# Mutating a minibinder against Cu-Zn superoxide dismutase

The target is superoxide dismutase [Cu-Zn] from Protostomia.

Target sequence: MQYGSQEVSIRGKINELSSGLHGFHVHAKGDVRQNCTSAGGHFNPFNKNHGAPYDDIRHVGDLGNVKANMWGVADINIVDYMISLQGTSDSSILNRAIVIHAGEDDLGRGGDAGSLKTGNAGGRLGCCQIKAT

Starting binder: QLAAEAESASGRLIEFRSTPRPGDGLPSDNLSPAERRRAREAFLRRTGMTEAEYFALRRERRRRYRESYLLRQFDSRAEFEAWLAR

Modelled complex:
């Protein structure tokens, strides 16, 4: 049976951010201990370089930036076609972590090795485990 | 299939819901290369579409998602358009 594509909508809110753009990524492990370092790197099941959400070459977890307003709040409203909520999919984000970063993700366009690995988004300000409800 | 999140060790509010939604009817990009090839072949067989037509629609998908993503990063369409002119 042939199925049409399915997208994932992510809606949410993050507070206490400096105003401006912050990297927003799915990380491989749903383990939020040790200030989110236990979550590991970006979720990258197909072993690609870091990119923008609209790039063909991206980590599955590469959801780009979210914007915090002058009050330190980012309202999240993302639709993405690479992530999946199907538990058997290699692209499933279930039981992985969302991480918000201190700085802006350069979307793989920074011109250095770090750009192709993390987008140079900086430290991990917070994270949560993605769980089915 | 919804995902829920709660505040973790940071003390910062992090809250989101994730839900599936209908796409554009083309095969998914969230498959392995082999699965993607098989899904494409099955889709072309079912629809009668040429491979050239299929890849043109796929490029259009990417262009639309790029614009949608970039627009989200600005407070208004005017700000987005000013950014594009750089």
């Amino acid at each position: 049976m042939q199925y049409g594509s399915q997208e994932v909508s992510i809606r949410g809110k993050i507070n206490e951010l400096s105003s401006g753009l912050h990297g927003f990524h799915v990380h491989a492990k749903g383990d939020v201990r040790q200030n989110c370092t236990s979550a590991g790197g970006h979720f990258n099941p197909f072993n690609k370089n870091h990119g923008a959400p609209y790039d063909d070459i991206r980590h599955v977890g590469d959801l780009g930036n979210v914007k915090a307003n002058m009050w330190g709040v980012a309202d999240i409203n993302i639709v993405d076609y690479m992530i999946s909520l199907q538990g058997t999919s290699d692209s499933s984000i279930l039981n992985r972590a969302i991480v918000i970063h201190a700085g802006e993700d350069d979307l793989g366009r920074g011109g250095d090795a770090g750009s192709l690995k993390t987008g140079n988004a900086g430290g991990r300000l917070g994270c949560c485990q993605i769980k089915a409800t | 299939q919804l995902a829920a999140e709660a505040e973790s060790a940071s003390g910062r509010l992090i809250e989101f819901r994730s839900t599936p939604r209908p796409g554009d009817g083309l095969p998914s990009d969230n498959l392995s290369p082999a699965e993607r090839r098989r899904a494409r072949e099955a889709f072309l067989r079912r629809t009668g579409m040429t491979e050239a037509e299929y890849f043109a629609l796929r490029r259009e998908r990417r262009r639309r998602y790029r614009e949608s993503y970039l627009l989200r990063q600005f407070d208004s369409r005017a700000e987005f358009e000013a950014w594009l002119a750089r």

Every structure and binding effect here is a model's prediction, and none has been measured in an assay.

## The second strand and the flanking helices and loop

What does Ile14Pro do to the binder's second strand, where the isoleucine packs against the target's Ile14, Gly126, Cys127 and Cys128?

Result: Predicted affinity is essentially unchanged, and the starting design remains the running best. The proline touches the target's Lys13 instead, while binder Leu13 picks up contacts with the target's Ile14 and Ile100. That neighbor may make up for the lost packing.

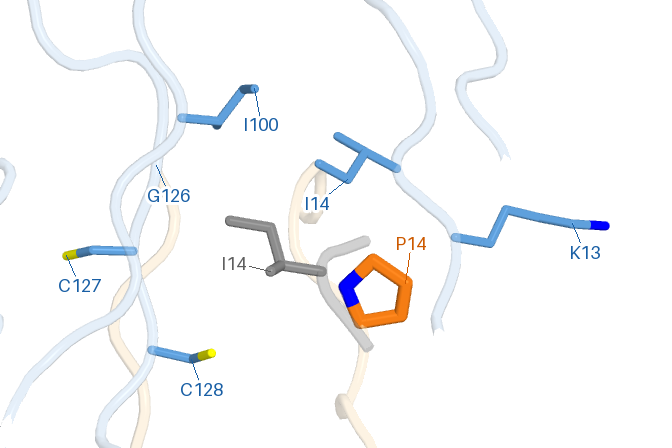
Ile14Pro near the target's Lys13, Ile14 and Cys128, with the old side chain in gray, the new one in orange and target residues in blue. Dashes in these pictures mark polar contacts in a single prediction; the text follows the consensus of the predictions, so the two can differ.

How does Glu79Asp fare in the binder's third helix, where the glutamate has no consistent contact with the target?

Result: The calculation is indifferent, so Glu79 stays. Aspartate finds no steady partner either, and shortening an unengaged side chain while keeping its charge probably alters little.

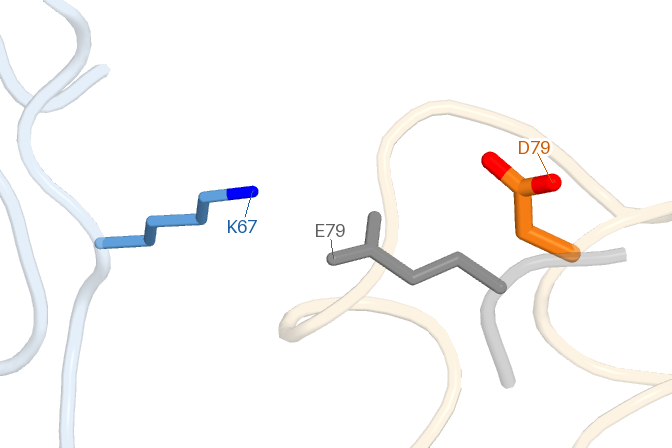
Glu79Asp, shown with the target's Lys67.

What if Glu79Ile is combined with Tyr69Glu? Tyr69, in the binder's second helix, rests on the target's Pro53, Tyr54 and Gly64 and hydrogen-bonds to the backbone of its Asn65.

Result: This mutant is disfavored by the calculation and set aside. It has no reliable modelled pose, so its contacts cannot be read. Replacing a well-packed ring with a charge is a plausible cause, but the isoleucine could also contribute.

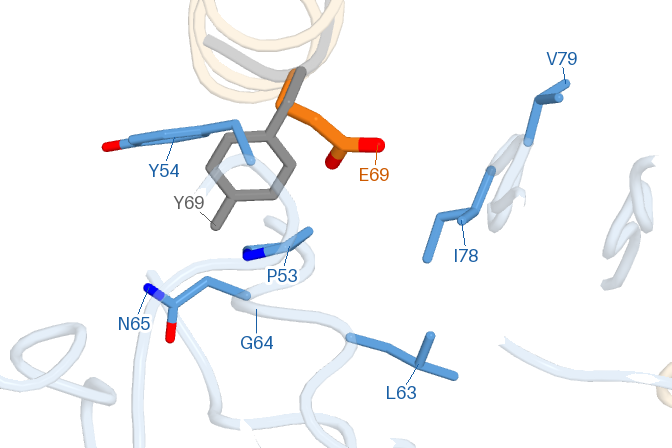
Tyr69Glu, with the target's Pro53, Tyr54, Gly64 and Asn65.

What comes of Asp29Ser, in the loop after the binder's second strand, where the aspartate lies against the target's Tyr81 and Met82?

Result: There is no clear predicted gain or loss, and Asp29 is kept. Serine only grazes those residues, and the loop loses hydrogen bonds to the target's Ser5. New contacts elsewhere, including binder Leu2 against the target's Leu85, may offset this.

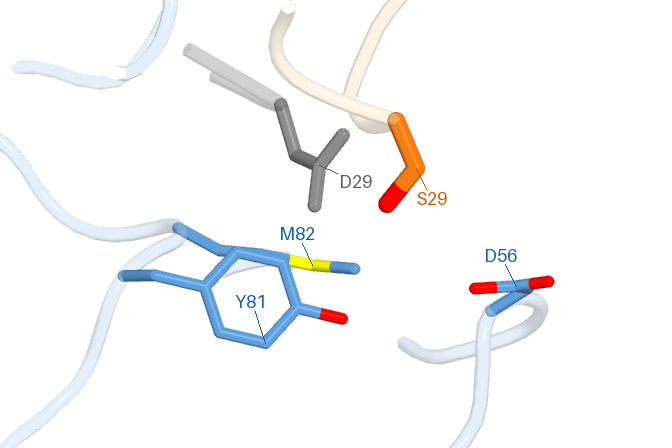
Asp29Ser beside the target's Asp56, Tyr81 and Met82.

## The binder's N-terminus, helices and long loop

What happens when Leu2Asn and Tyr65Met are made together? Leu2, at the binder's N-terminus, just brushes the target's Lys131 and Thr133. Tyr65, in the second helix, hydrogen-bonds to the target's Glu7 and packs against its Val79 and Tyr81.

Result: The predicted gain is large, and this mutant becomes the running best. The binder shifts, placing Met65 against the target's Pro53, Tyr54 and Tyr81. Asn2 makes only a glancing contact, but binder Ala4 and Ala6 now reach the target's Leu85 and Ile130. Flexible, nonpolar methionine may fit among those rings in a way that lets the first strand settle, though neither mutation is tested alone.

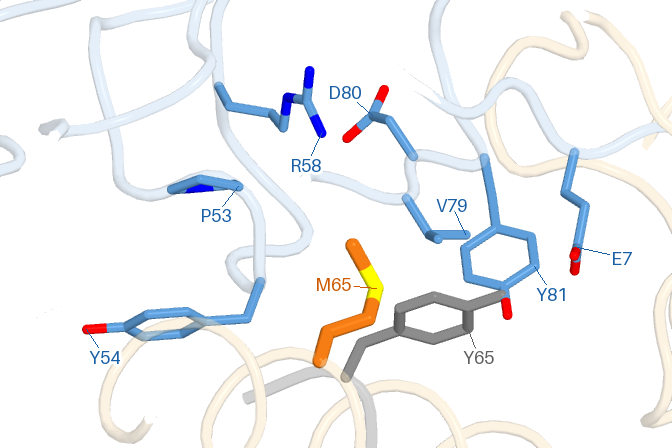
Tyr65Met among the target's Glu7, Pro53, Tyr54, Val79 and Tyr81.

What is the effect of Ser28Pro in the binder's long loop, where serine hydrogen-bonds to the target's Gly4 through both backbone and side chain?

Result: The modelled interface improves, and Pro28 joins the running best. Proline gives up those bonds and packs against the target's Ser5, while binder Arg21 gains contacts with the target's Ser5 and Tyr81. Because its ring restricts the backbone, proline may hold the loop in a shape that suits the target's N-terminal segment.

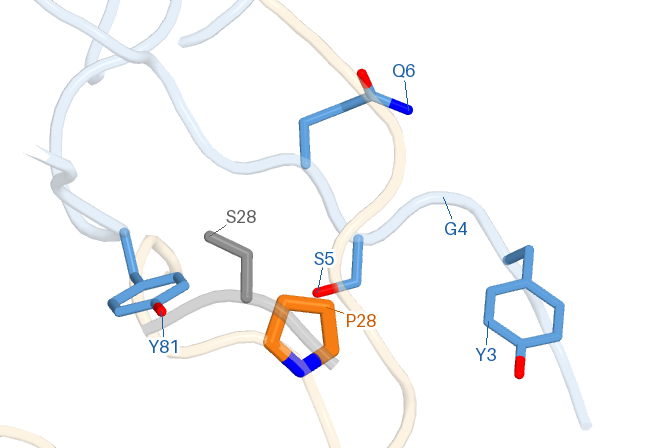
Ser28Pro alongside the target's Tyr3, Gly4, Ser5 and Gln6.

How does Arg36Gln affect the binder's first helix, where arginine forms a salt bridge with the target's Asp56 but also sits near its positively charged Lys48?

Result: The predicted effect is neutral, leaving Arg36 in place. Glutamine makes no lasting contact. An attraction and a repulsion disappear together, and they may roughly cancel.

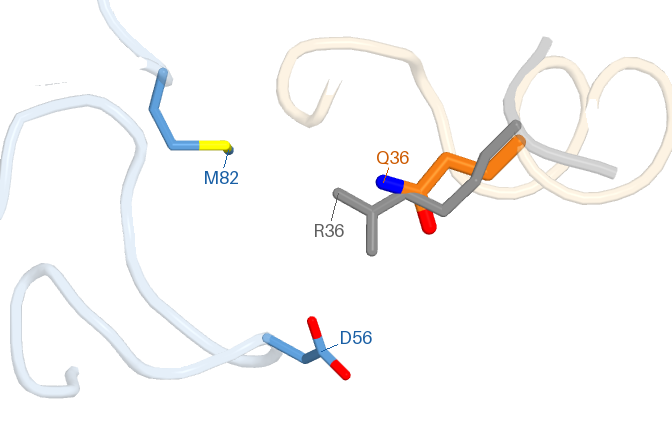
Arg36Gln near the target's Asp56 and Met82.

## The hydrophobic patch under the binder's strands

What does Phe16Leu do in the binder's second strand, where the ring packs against the target's Val8, Ile10, Leu85, Ile93 and Ile130?

Result: Predicted affinity holds about level, and Phe16 is retained. Leucine still reaches the target's Val8, Ile10 and Ile130, and binder Ile14 gains a contact with the target's Ile98. A somewhat smaller hydrophobic side chain seems adequate for this greasy patch.

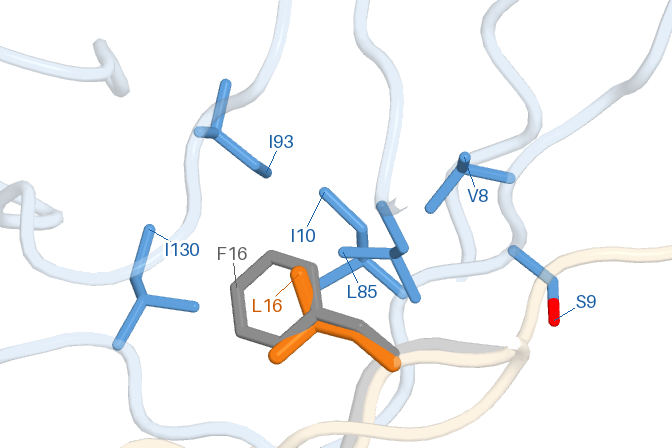
Phe16Leu amid the target's Val8, Ile10, Leu85, Ile93 and Ile130.

And Phe16Trp, which puts a larger ring system against the same hydrophobic residues?

Result: Predicted affinity decreases, so phenylalanine stays. Tryptophan reaches the target's Leu63 and Ile98 but leaves its Val8 and Leu85, and binder Gln1 loses its packing on the target's Leu85 and Ala132. The extra bulk may keep the surrounding parts of the binder from seating as before.

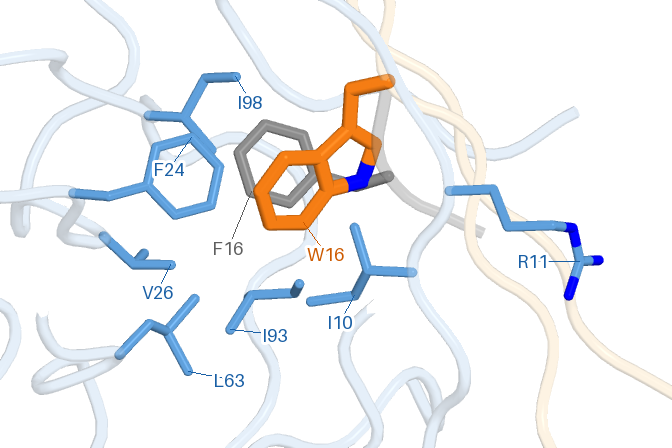
Phe16Trp with the target's Ile10, Leu63, Ile93 and Ile98, the old binder laid onto the new pose.

What about Phe16His at that patch, together with Ala4Met in the binder's first strand, where alanine touches the target's Leu85?

Result: The modelled interface deteriorates sharply, and neither mutation is kept. The binder moves, leaving His16 against the target's Ile10 and Ile98 and Met4 against its Lys131. Binder Ala6 loses its contact with the target's Ile130. A polar ring probably suits this nonpolar surface poorly, and methionine may crowd the first strand, but the two effects cannot be separated.

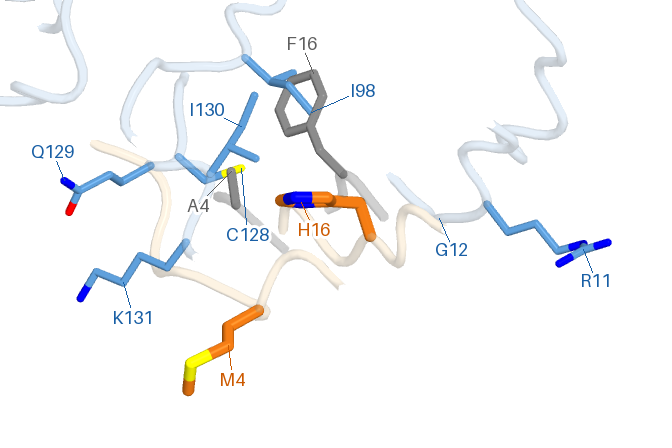
Phe16His and Ala4Met with the target's Ile98, Ile130 and Lys131, the old binder laid onto the new pose.

## Along the second helix

How does Gln73Asn fare at the end of the binder's second helix, where glutamine hydrogen-bonds to the backbone of the target's Asn65?

Result: The mutant is favored by the calculation and becomes the running best. Asparagine keeps that bond, adds another to the backbone of the target's Lys67 and packs against its Leu21. The shorter side chain appears to place its amide better along this stretch of target backbone.

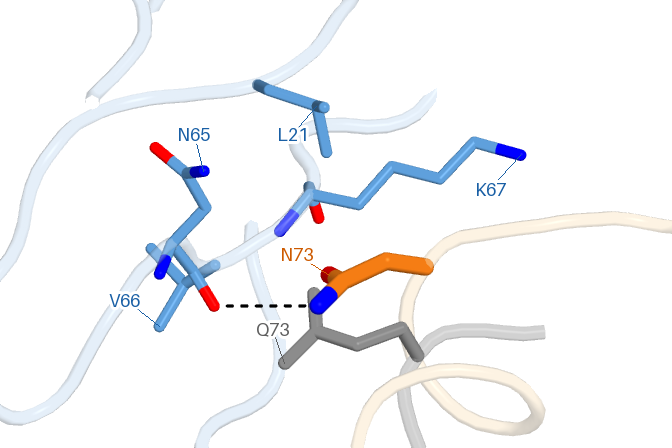
Gln73Asn next to the target's Leu21, Asn65, Val66 and Lys67.

What follows from pairing Leu31Phe with Arg61Tyr? Leu31, in the binder's long loop, touches the target's Tyr3, and Arg61, in the second helix, lies against the target's Tyr81.

Result: The predicted effect is negative, and both mutations are dropped. The new rings keep the old partners, and Phe31 also reaches the target's Phe46. However, binder Asp29 loses its packing and backbone hydrogen bond with the target's Tyr81. Either ring, or both, may be displacing the loop.

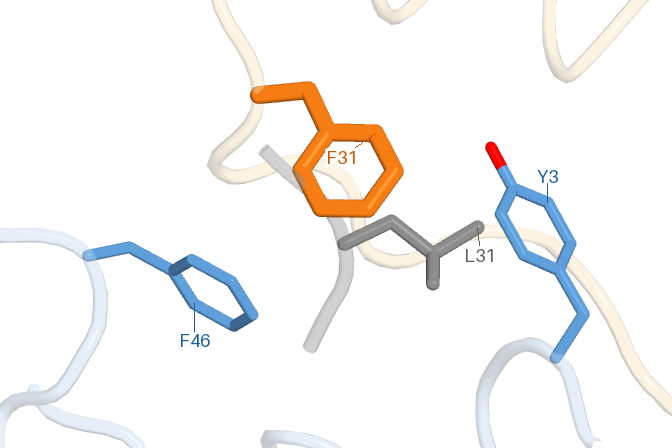
Leu31Phe with the target's Tyr3 and Phe46, the old binder laid onto the new pose.

What does Ser68Glu do at a second-helix position where the binder's serine has no regular contact with the target?

Result: The calculation returns a predicted loss, so Ser68 remains. Glutamate has no steady partner either, yet binder Met65 loses touch with the target's Pro53, and binder Asp29 loses its backbone bond to the target's Tyr81. The contacts do not reveal how the mutation causes this.

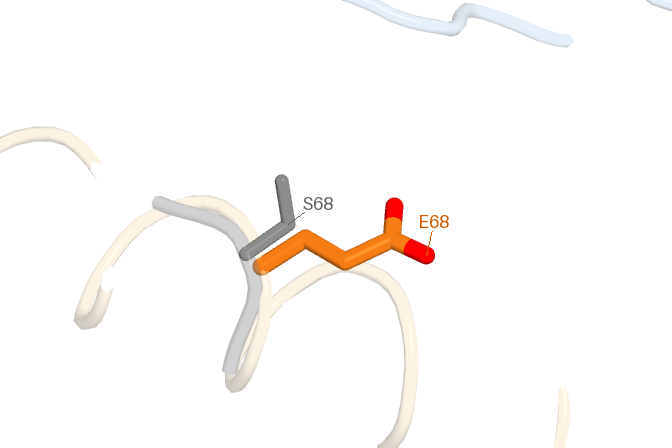
Ser68Glu, with no target residue close enough to be drawn.

## The strands and the end of the second helix

What is the effect of Glu7Gln in the binder's first strand, where glutamate only skims the target's Cys128?

Result: The modelled interface is about as good as before, and Glu7 stays. Glutamine lightly touches the target's Cys128 and Gln129, suggesting that the charge matters little here.

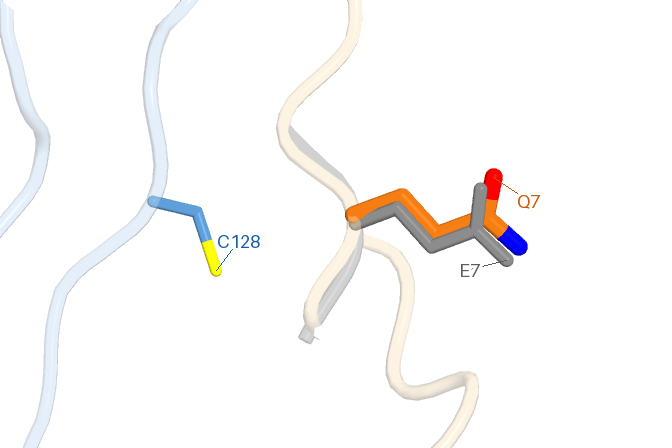
Glu7Gln beside the target's Cys128.

How do Arg12Lys and Arg66Lys perform together? Arg12, in the binder's second strand, packs against the target's Asn15, and Arg66, in the second helix, against the target's Tyr54.

Result: Predicted affinity shows no real change, and the running best keeps both arginines. Lys12 makes only faint contact with the target's Lys13 and Asn15, while Lys66 still lies on its Tyr54. Lysine preserves the charge and a long aliphatic stem, which may be enough.

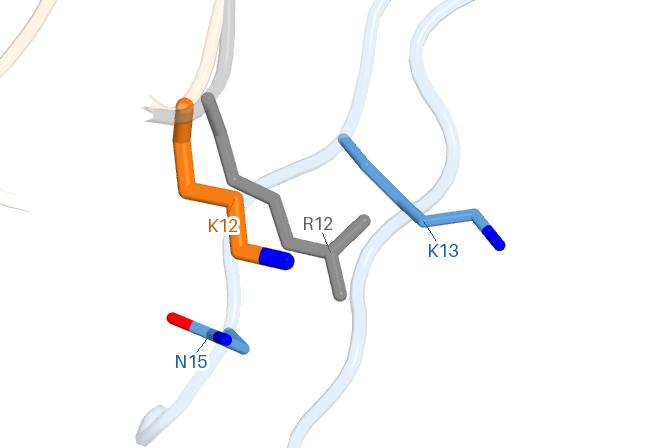
Arg12Lys near the target's Lys13 and Asn15.

What happens with Phe74Leu, just past the binder's second helix, where the ring rests on the target's Leu21?

Result: The modelled interface deteriorates, and Phe74 is kept. Leu74 forms a backbone hydrogen bond with the target's Lys67 but no longer packs on its Leu21. Binder Trp83 also loses its contacts with the target's Leu21 and Glu104. The phenylalanine may therefore both cover the target's leucine and help position the tryptophan.

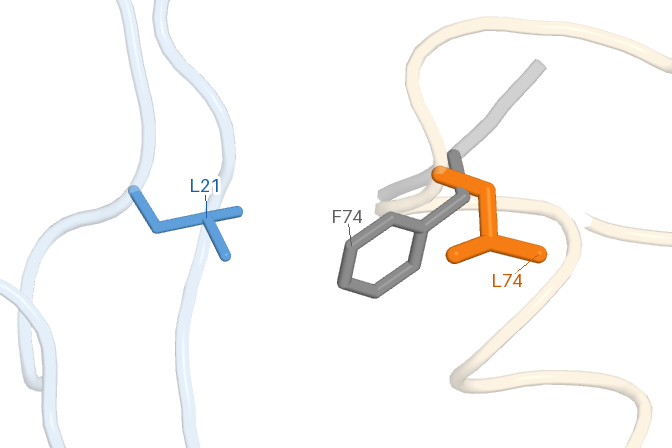
Phe74Leu with the target's Leu21.

What does Ile14Val do in the binder's second strand, where isoleucine now packs against the target's Ile14 and Phe24?

Result: The calculation neither favors nor disfavors it, so isoleucine stays. The pose shifts, and Val14 forms a backbone hydrogen bond with the target's Lys13. Binder Glu7 and Ala9 gain backbone bonds to the target's Gln129 and Cys127, while binder Glu15 loses its bond to the target's Arg11. As with proline here, new contacts seem to compensate for lost ones.

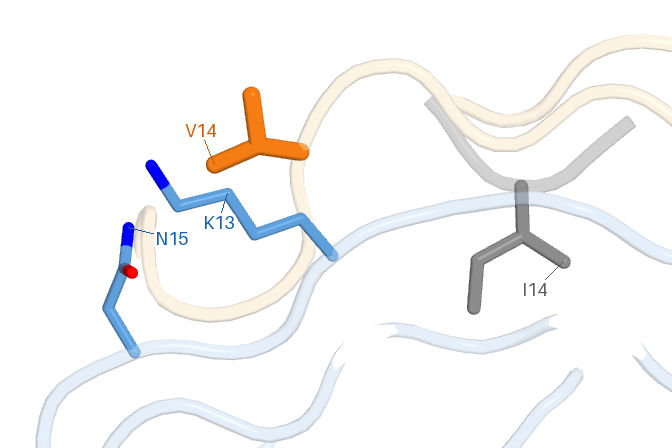
Ile14Val with the target's Lys13 and Asn15, the old binder laid onto the new pose.

## The loop facing the target's N-terminus

How does Leu26Ile fare in the binder's long loop, where leucine makes only slight contact with the target's Gln6?

Result: The predicted effect is negative, and Leu26 is retained. Isoleucine just grazes the target's Ser5, and binder Asn30 actually gains hydrogen bonds to the target's Ile83 and Ser91. The contacts do not explain the loss, although branching closer to the backbone could strain the loop.

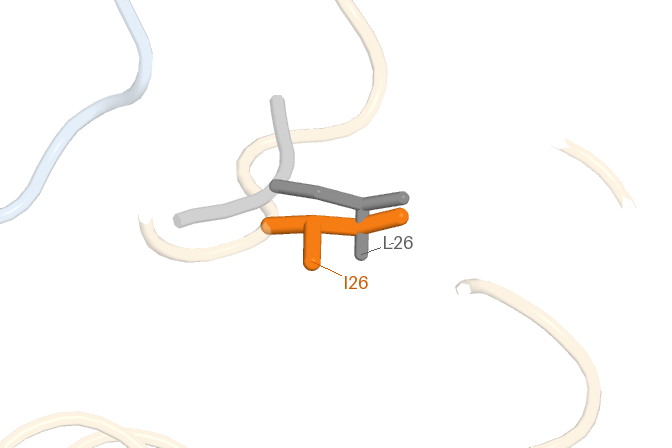
Leu26Ile, with no target residue near enough to be shown.

What comes of Pro28Lys in the same loop, where the proline now packs against the target's Tyr3 and Gln6?

Result: Predicted affinity decreases, so proline stays. Lysine only brushes the target's Gly4. Binder Leu31 loses contact with the target's Tyr3, and binder Asp29 loses its backbone bond to the target's Tyr81. Since proline outperforms both serine and lysine, its compact, rigid ring probably helps organize this loop.

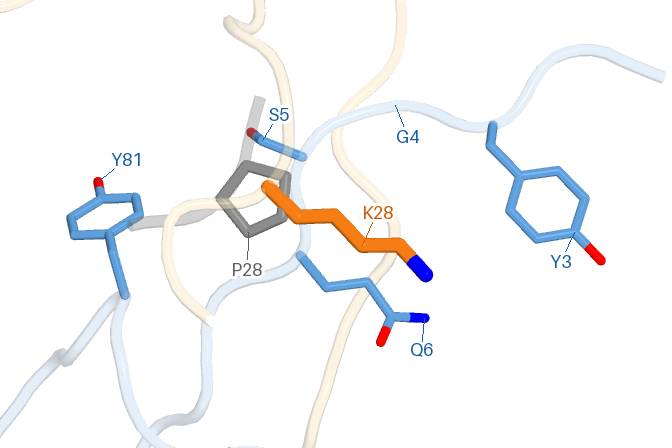
Pro28Lys alongside the target's Tyr3, Gly4, Gln6 and Tyr81.

## What the target asks of a binder

The best design overall carries Leu2Asn, Ser28Pro, Tyr65Met and Gln73Asn. It shows a large predicted gain over the start, and its interface is modelled with confidence.

Final binder: QNAAEAESASGRLIEFRSTPRPGDGLPPDNLSPAERRRAREAFLRRTGMTEAEYFALRRERRRRMRESYLLRNFDSRAEFEAWLAR

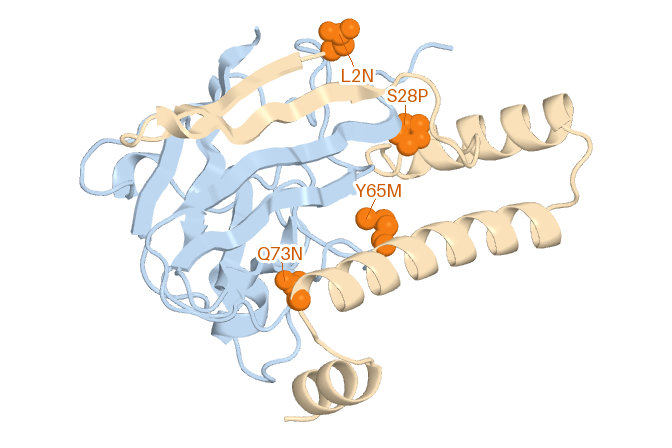
The whole final complex, with the target in pale blue, the binder in pale orange and the side chains that differ from the start as orange spheres.

The predictions favor a binder whose strands pair with the target's backbone. Binder Ala3 and Glu5 hydrogen-bond to the target's Thr133 and Lys131, and binder Glu15, Arg17 and Thr19 to its Arg11, Ser9 and Glu7. Binder position 16 calls for a medium-sized hydrophobic side chain, phenylalanine or leucine, against the target's Val8, Ile10 and Ile130.

In the long loop, the calculation prefers proline at binder position 28, against the target's Tyr3 and Gln6, and leucine over isoleucine at 26. Several disfavored mutants lose the backbone bond between binder Asp29 and the target's Tyr81, though the favored Ser28Pro mutant initially lacks it too.

Around the second helix, the favored design sets Met65, introduced together with Asn2, against the target's Pro53, Tyr54 and Tyr81, with binder Tyr69 also on the target's Tyr54. The predictions further favor a short amide at binder position 73 to meet the backbone of the target's Asn65 and Lys67, and an aromatic ring at 74 to cover its Leu21. Binder Arg62, Asp75 and Arg86 form salt bridges with the target's Asp56, Lys67 and Glu104, but their value is untested.

Binder positions 7, 12, 14, 29, 36, 66 and 79 each tolerate at least one substitution with little predicted change. The calculation argues against tryptophan at 16, lysine at 28, leucine at 74 and glutamate at 68. It also disfavors the pairs Tyr69Glu with Glu79Ile, Leu31Phe with Arg61Tyr and, most strongly, Ala4Met with Phe16His, without showing which member of each is responsible.